Designing a minibinder against a Bacillota glycosyltransferase

The target is a glycosyltransferase from Bacillota: MDYALYFGRFSEEKGIGTLIKVCKELPDAQFIFAGTGPLEDTINGVSNIKNVEFQRGEALEKLIREARFSIYPSEWYENCPFSVMESQMYGTPVLGAEIGGIPELIQVGKTGELFESGNAEDLKRKVQKLWGDKKLCEQYSKNCKDISFDTIDEYYEKIMKIYRGEA

The starting binder is: MSERLEDAKRAVRIMFGAVARTKDPKLYKRFEKKIDQALKTAEENGYSEDEAADLVFEAIEEFYEKEIKPR

All structures and outcomes here are computed rather than measured, with each effect drawn from a comparison of predicted interfaces.

The binder's Ala18 touches target Ile152, and its Thr22 rests on target Phe149. How do A18L and T22Y alter the interaction?

Prediction: The interaction is enhanced, and this variant becomes the parent, the design on which further changes are made. Leu18 keeps Ile152 and reaches target Met89 and Tyr155, Tyr22 stays on Phe149, and binder Arg4 gains target Tyr163. Leucine probably fills hydrophobic space that alanine leaves open, though neither change is tested alone.

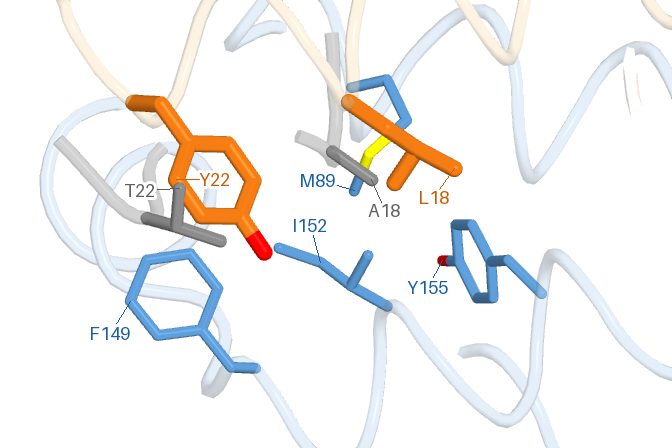
A18L and T22Y, with old side chains gray, new ones orange, and target Met89, Phe149, Ile152 and Tyr155 blue. Dashes in these pictures mark polar contacts in a single prediction; a bond that most other predictions lack is treated as absent in the text.

Binder Arg4 contacts target Tyr163, Arg21 hydrogen-bonds to the target backbone at Met89, Cys144 and Lys145, and Tyr22 meets target Phe149. What would you expect R4M, R21K and Y22S to do to binding?

Prediction: They probably strengthen it greatly, and this variant becomes the parent. Met4 and Ser22 keep the same partners. Lys21 retains only the Lys145 hydrogen bond but lies against target Met89, Ile147 and Phe149. Binder Ile14, Met15 and Leu18 gain packing while Arg13 and Asp54 lose some, so the changes together may seat the first helix better.

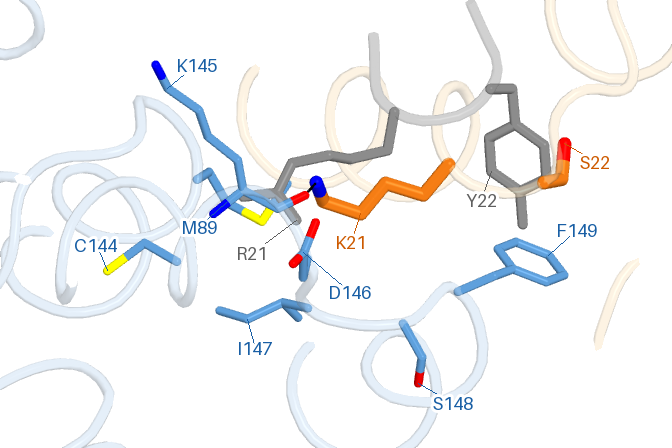
R21K and Y22S beside target Met89, Lys145, Ile147 and Phe149.

Binder Met4 lies against target Tyr163, while Arg71 touches target Phe149 and forms salt bridges with Asp150 and Asp153. Do M4Q and R71K sacrifice binding strength?

Prediction: Yes, a great deal, so the parent stays. Neither new residue holds a steady target contact. Glutamine may be too polar for the aromatic ring, and lysine may be unable to span both aspartates.

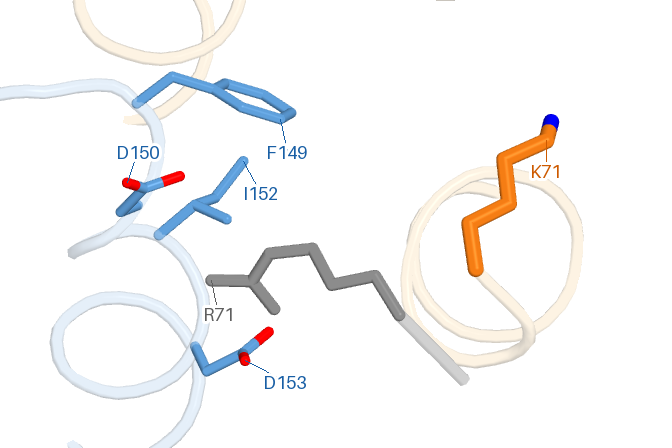
R71K beside target Phe149, Asp150 and Asp153.

Binder Gly17 grazes target Met89, and Glu61 touches target Met160 and pairs with Arg164. How do G17N and E61Y affect the interaction?

Prediction: It is greatly diminished, and the binder has no reliable placement. Losing the salt bridge or crowding position 17 could be responsible.

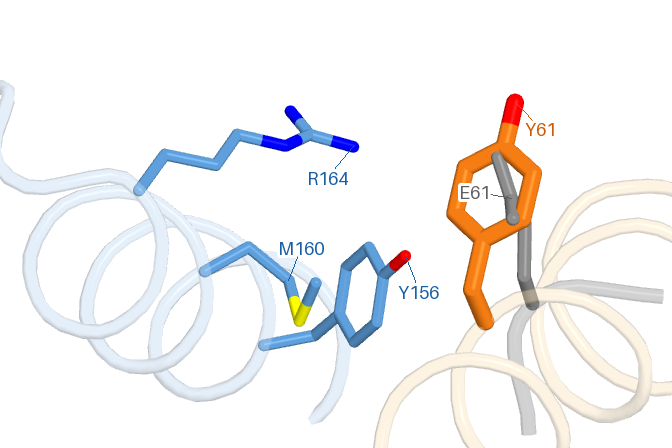
E61Y near target Tyr156, Met160 and Arg164.

Binder Ile14 nestles among target Phe82, Met85, Glu86, Tyr155 and Ile159, while Tyr64 hydrogen-bonds to target Asp153 and leans on Tyr156. What, if anything, should I14M and Y64G do to binding?

Prediction: They probably weaken it severely, leaving the pose uncertain. Glycine removes the ring and may loosen the third helix, while methionine may fit isoleucine's site poorly.

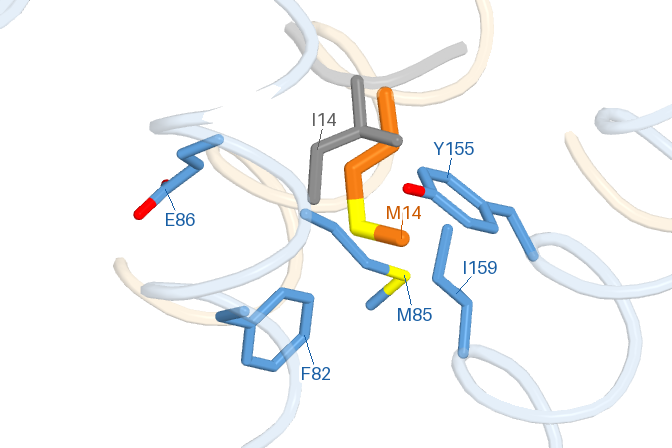
I14M, laid onto the parent's pose, among target Phe82, Met85, Tyr155 and Ile159.

Binder Lys21 contacts target Met89, Lys145, Ile147 and Phe149, the last shared with binder Ser22. Do K21R and S22T cost binding strength?

Prediction: Yes, strength is lost. Arg21 adds backbone hydrogen bonds but leaves Phe149, which Thr22 still touches. Binder Met15 loses target Ile152 and Tyr156, and Leu18 loses target Thr151, suggesting that packing matters more here than extra hydrogen bonds.

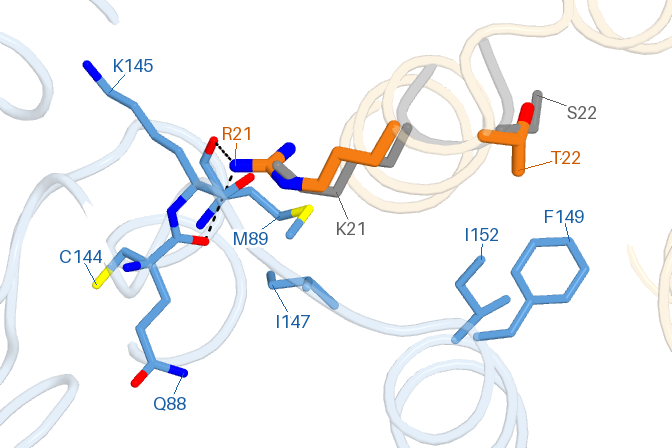
K21R and S22T with target Met89, Cys144, Lys145 and Phe149.

Binder Lys21 bonds to the backbone of target Lys145, Phe57 rests on target Ile159 and Tyr163, and Arg71 pairs with target Asp150 and Asp153. How do K21V, F57L and R71K alter the interaction?

Prediction: It is sharply diminished, with no dependable pose. All three side chains shrink and may fall short of their partners, but their effects cannot be separated.

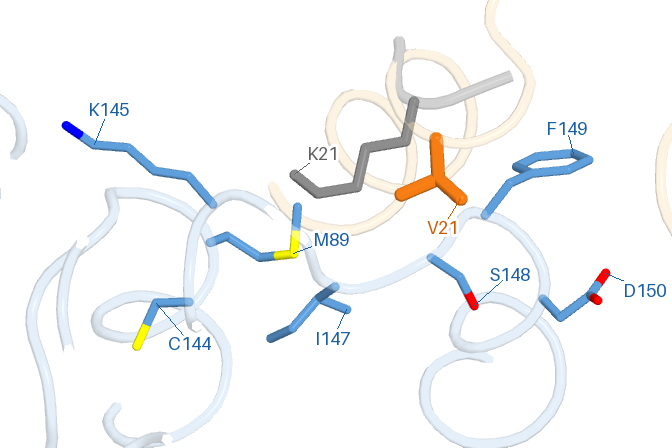
K21V, laid onto the parent's pose, near target Met89, Lys145, Ile147 and Phe149.

Binder Met1 only brushes target Arg56, whereas Tyr64 engages target Asp153 and Tyr156. What would you expect from M1D and Y64V?

Prediction: Binding is probably much weaker. Asp1 has no lasting contact, and Val64 keeps only Tyr156. Binder Ile14 and Met15 lose packing, and gains such as a salt bridge from binder Lys69 to Asp153 do not compensate. Losing tyrosine's reach and hydrogen bond is a plausible cause.

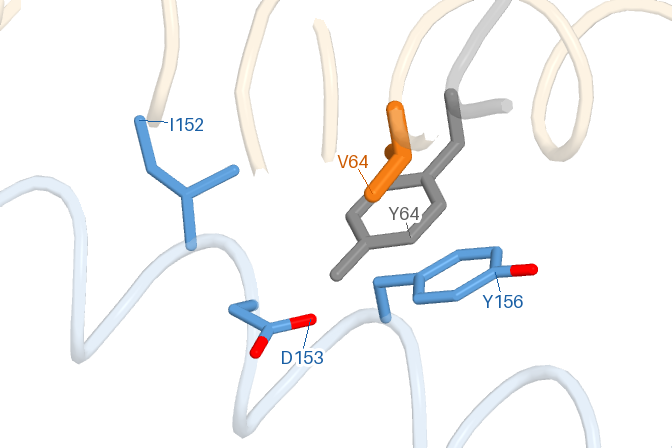
Y64V beside target Ile152, Asp153 and Tyr156.

Binder Leu18 sits among target Met89, Thr151, Ile152 and Tyr155, and Ser22 meets target Phe149. Do L18A and S22T sacrifice binding strength?

Prediction: Yes, heavily. Ala18 reaches only Ile152, while Thr22 keeps Phe149. Binder Lys21 loses Phe149, and Arg71 loses its bridge to target Asp150. Alanine likely reopens the space that leucine fills.

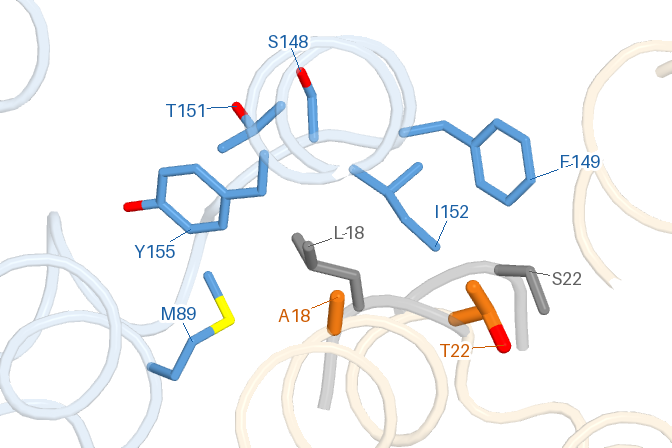
L18A and S22T with target Met89, Phe149, Ile152 and Tyr155.

Binder Ile14 and Leu18 cover the patch around target Tyr155, while Val19 skims target Phe149 and Ile152. What happens to the interaction with I14R, L18E and V19I?

Prediction: It is greatly diminished, and no trustworthy arrangement emerges. Burying charged groups against this largely nonpolar surface is probably costly.

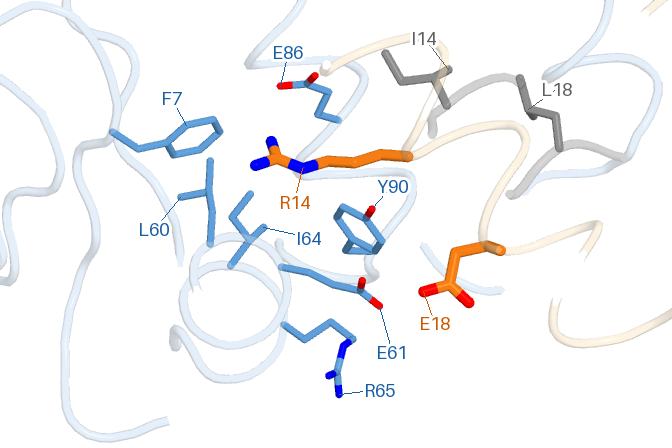
I14R and L18E, drawn with target Phe7, Leu60, Ile64, Glu86 and Tyr90.

Binder Arg10 touches target Phe82, hydrogen-bonds to Ser83 and pairs with Glu86, while Leu18 meets target Met89, Thr151, Ile152 and Tyr155. What might R10N and L18M do to binding?

Prediction: They probably weaken it greatly. Asn10 keeps only Phe82, Met18 loses Thr151, and binder Met15 and Lys21 lose packing, although Ile14 gains Met89. Short, neutral asparagine cannot replace the salt bridge, which may explain part of the loss.

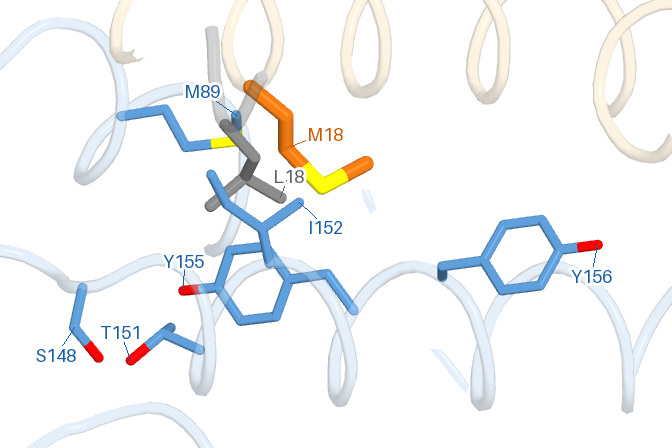
L18M among target Met89, Thr151, Ile152 and Tyr155.

Binder Ile14 and Leu18 both press against target Tyr155 and nearby nonpolar residues. Do I14M and L18F give up binding strength?

Prediction: Yes, a large amount, and the binder's position becomes uncertain. Both replacements are hydrophobic, which suggests that shape and size also matter at one or both sites.

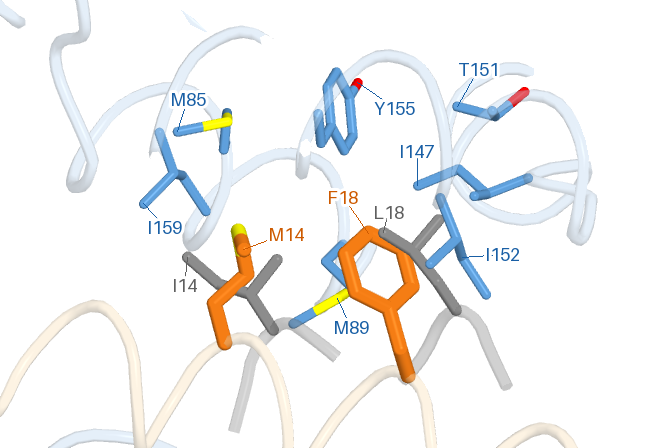
I14M and L18F with target Met85, Met89, Ile152 and Tyr155.

Binder Gly17 scarcely reaches target Met89, Ser22 touches target Phe149, and Ile68 lies on target Phe149 and Ile152. How do G17A, S22T and I68V alter the interaction?

Prediction: It is strongly diminished. Ala17 now rests on Met89 and the other two keep their partners, so the local contacts do not explain the result. Binder Ile14 and Met15 lose packing, perhaps because their helix shifts.

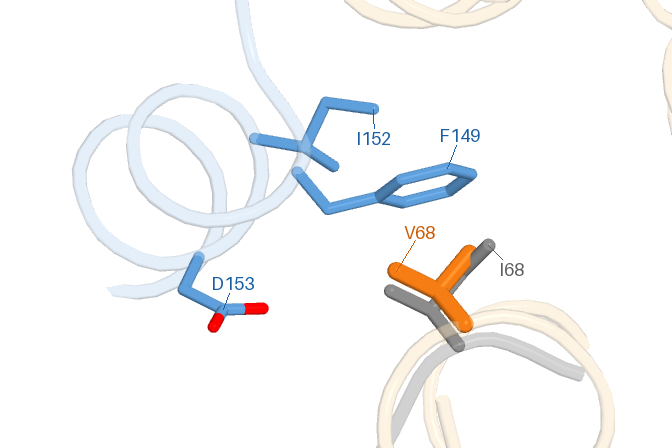
I68V beside target Phe149, Ile152 and Asp153.

Binder Asp54 and Tyr64 hydrogen-bond to target Tyr163 and Asp153 respectively, and Ile68 touches target Phe149 and Ile152. What would you expect D54S, Y64L and I68V to do?

Prediction: They probably weaken binding severely, and the pose is unreliable. Shortening three side chains may deprive the third helix of both polar and nonpolar support.

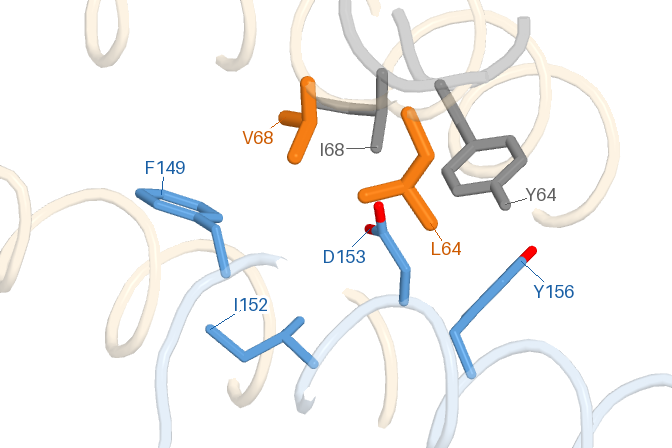
Y64L and I68V near target Phe149, Ile152, Asp153 and Tyr156.

Binder Ala11 tucks against target Phe82 and Ile159, and Asp54 hydrogen-bonds to target Tyr163. Do A11L and D54L sacrifice binding strength?

Prediction: Yes, by a wide margin, with no convincing placement. Leucine may be too bulky at position 11, and its side chain cannot supply the hydrogen bond at 54.

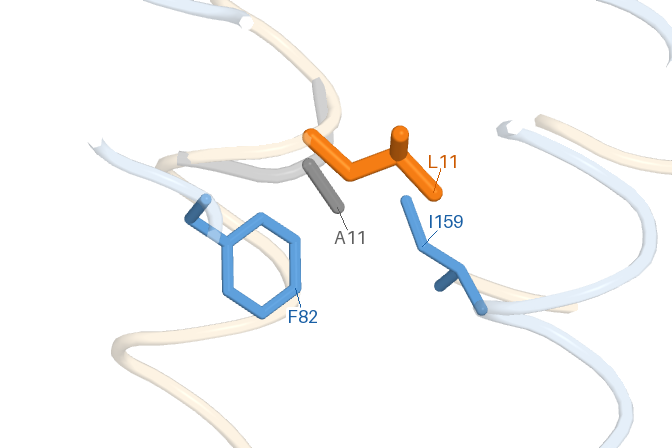
A11L beside target Phe82 and Ile159.

Binder Arg10 pairs with target Glu86, Leu18 sits against target Ile152 and its neighbours, and Asp54 bonds to target Tyr163. How do R10K, L18K and D54F affect the interaction?

Prediction: It is greatly diminished, and the pose is in doubt. A charge in leucine's hydrophobic site is a likely burden, though the other changes may also disrupt polar contacts.

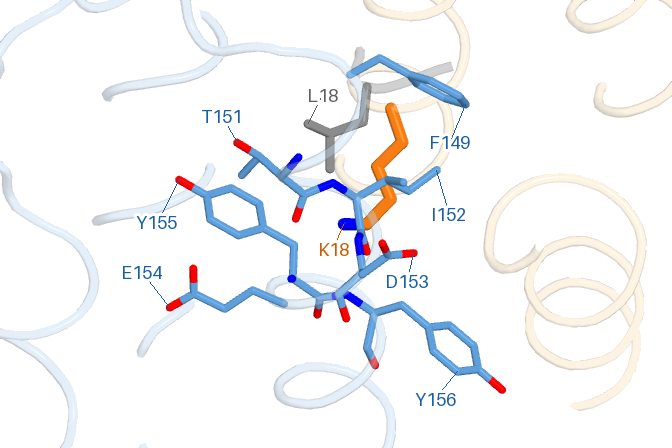
L18K, laid onto the parent's pose, near target Thr151, Ile152 and Tyr155.

Binder Lys21 and Ser22 both touch target Phe149, while Pro25, in the binder's second helix, has no steady target partner. What should K21R, S22T and P25K do to binding?

Prediction: They probably weaken it greatly. Arg21 bonds to the target backbone at Met89 and Cys144 but leaves Lys145 and Phe149. Thr22 keeps Phe149, and Lys25 finds no partner. Binder Ile14, Met15 and Leu18 lose packing. The drop exceeds that for K21R and S22T alone, so P25K may add an indirect structural cost.

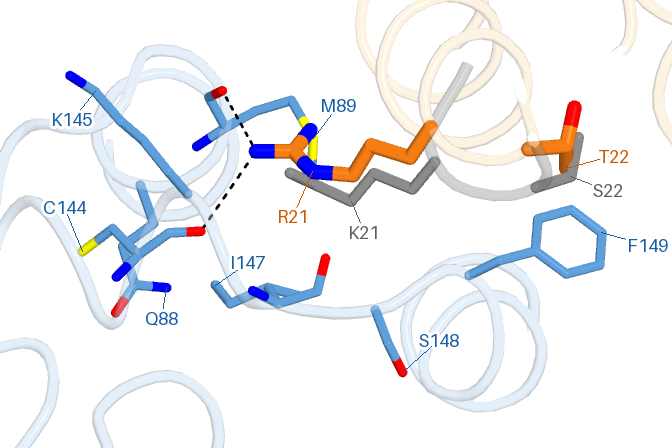
K21R and S22T beside target Met89, Cys144, Ile147 and Phe149.

The best design carries R4M, A18L, R21K and T22S relative to the start and is predicted to bind far better, with a confidently modelled interface: MSEMLEDAKRAVRIMFGLVAKSKDPKLYKRFEKKIDQALKTAEENGYSEDEAADLVFEAIEEFYEKEIKPR

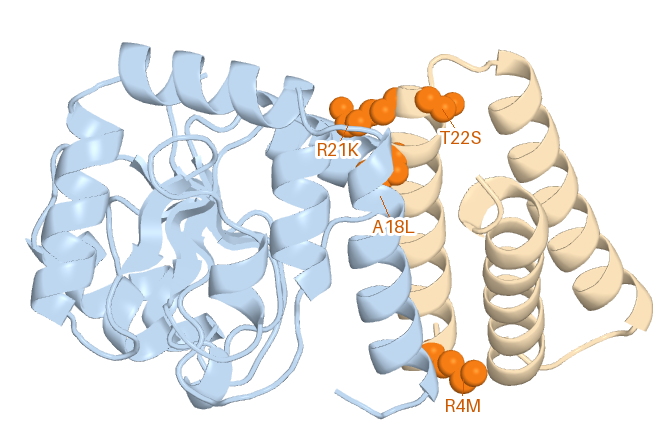
The final complex, with the target pale blue, the binder pale orange and side chains that differ from the start as orange spheres.

The predictions favor a closely fitted nonpolar face on the binder's first helix. Small Ala11, branched Ile14 and Leu18, and flexible Met15 cover target Phe82, Met85, Met89, Ile152, Tyr155, Tyr156 and Ile159. On either side, they favor Met4 against target Tyr163, Arg10 paired with target Glu86, and Lys21 with a small Ser22 at target Phe149.

On the binder's third helix and tail, the favored design keeps Phe57 and Ile68 for packing, Asp54 and Tyr64 for hydrogen bonds to target Tyr163 and Asp153, Glu61 opposite target Arg164, and Arg71 opposite target Asp150 and Asp153.

Because the changes come in groups, advice on any one position is an inference. The predictions disfavor variants that charge or reshape binder positions 14 and 18, enlarge 11 or 17, remove the ring at 64, combine Arg21 with Thr22, or give up the salt bridges around the hydrophobic patch.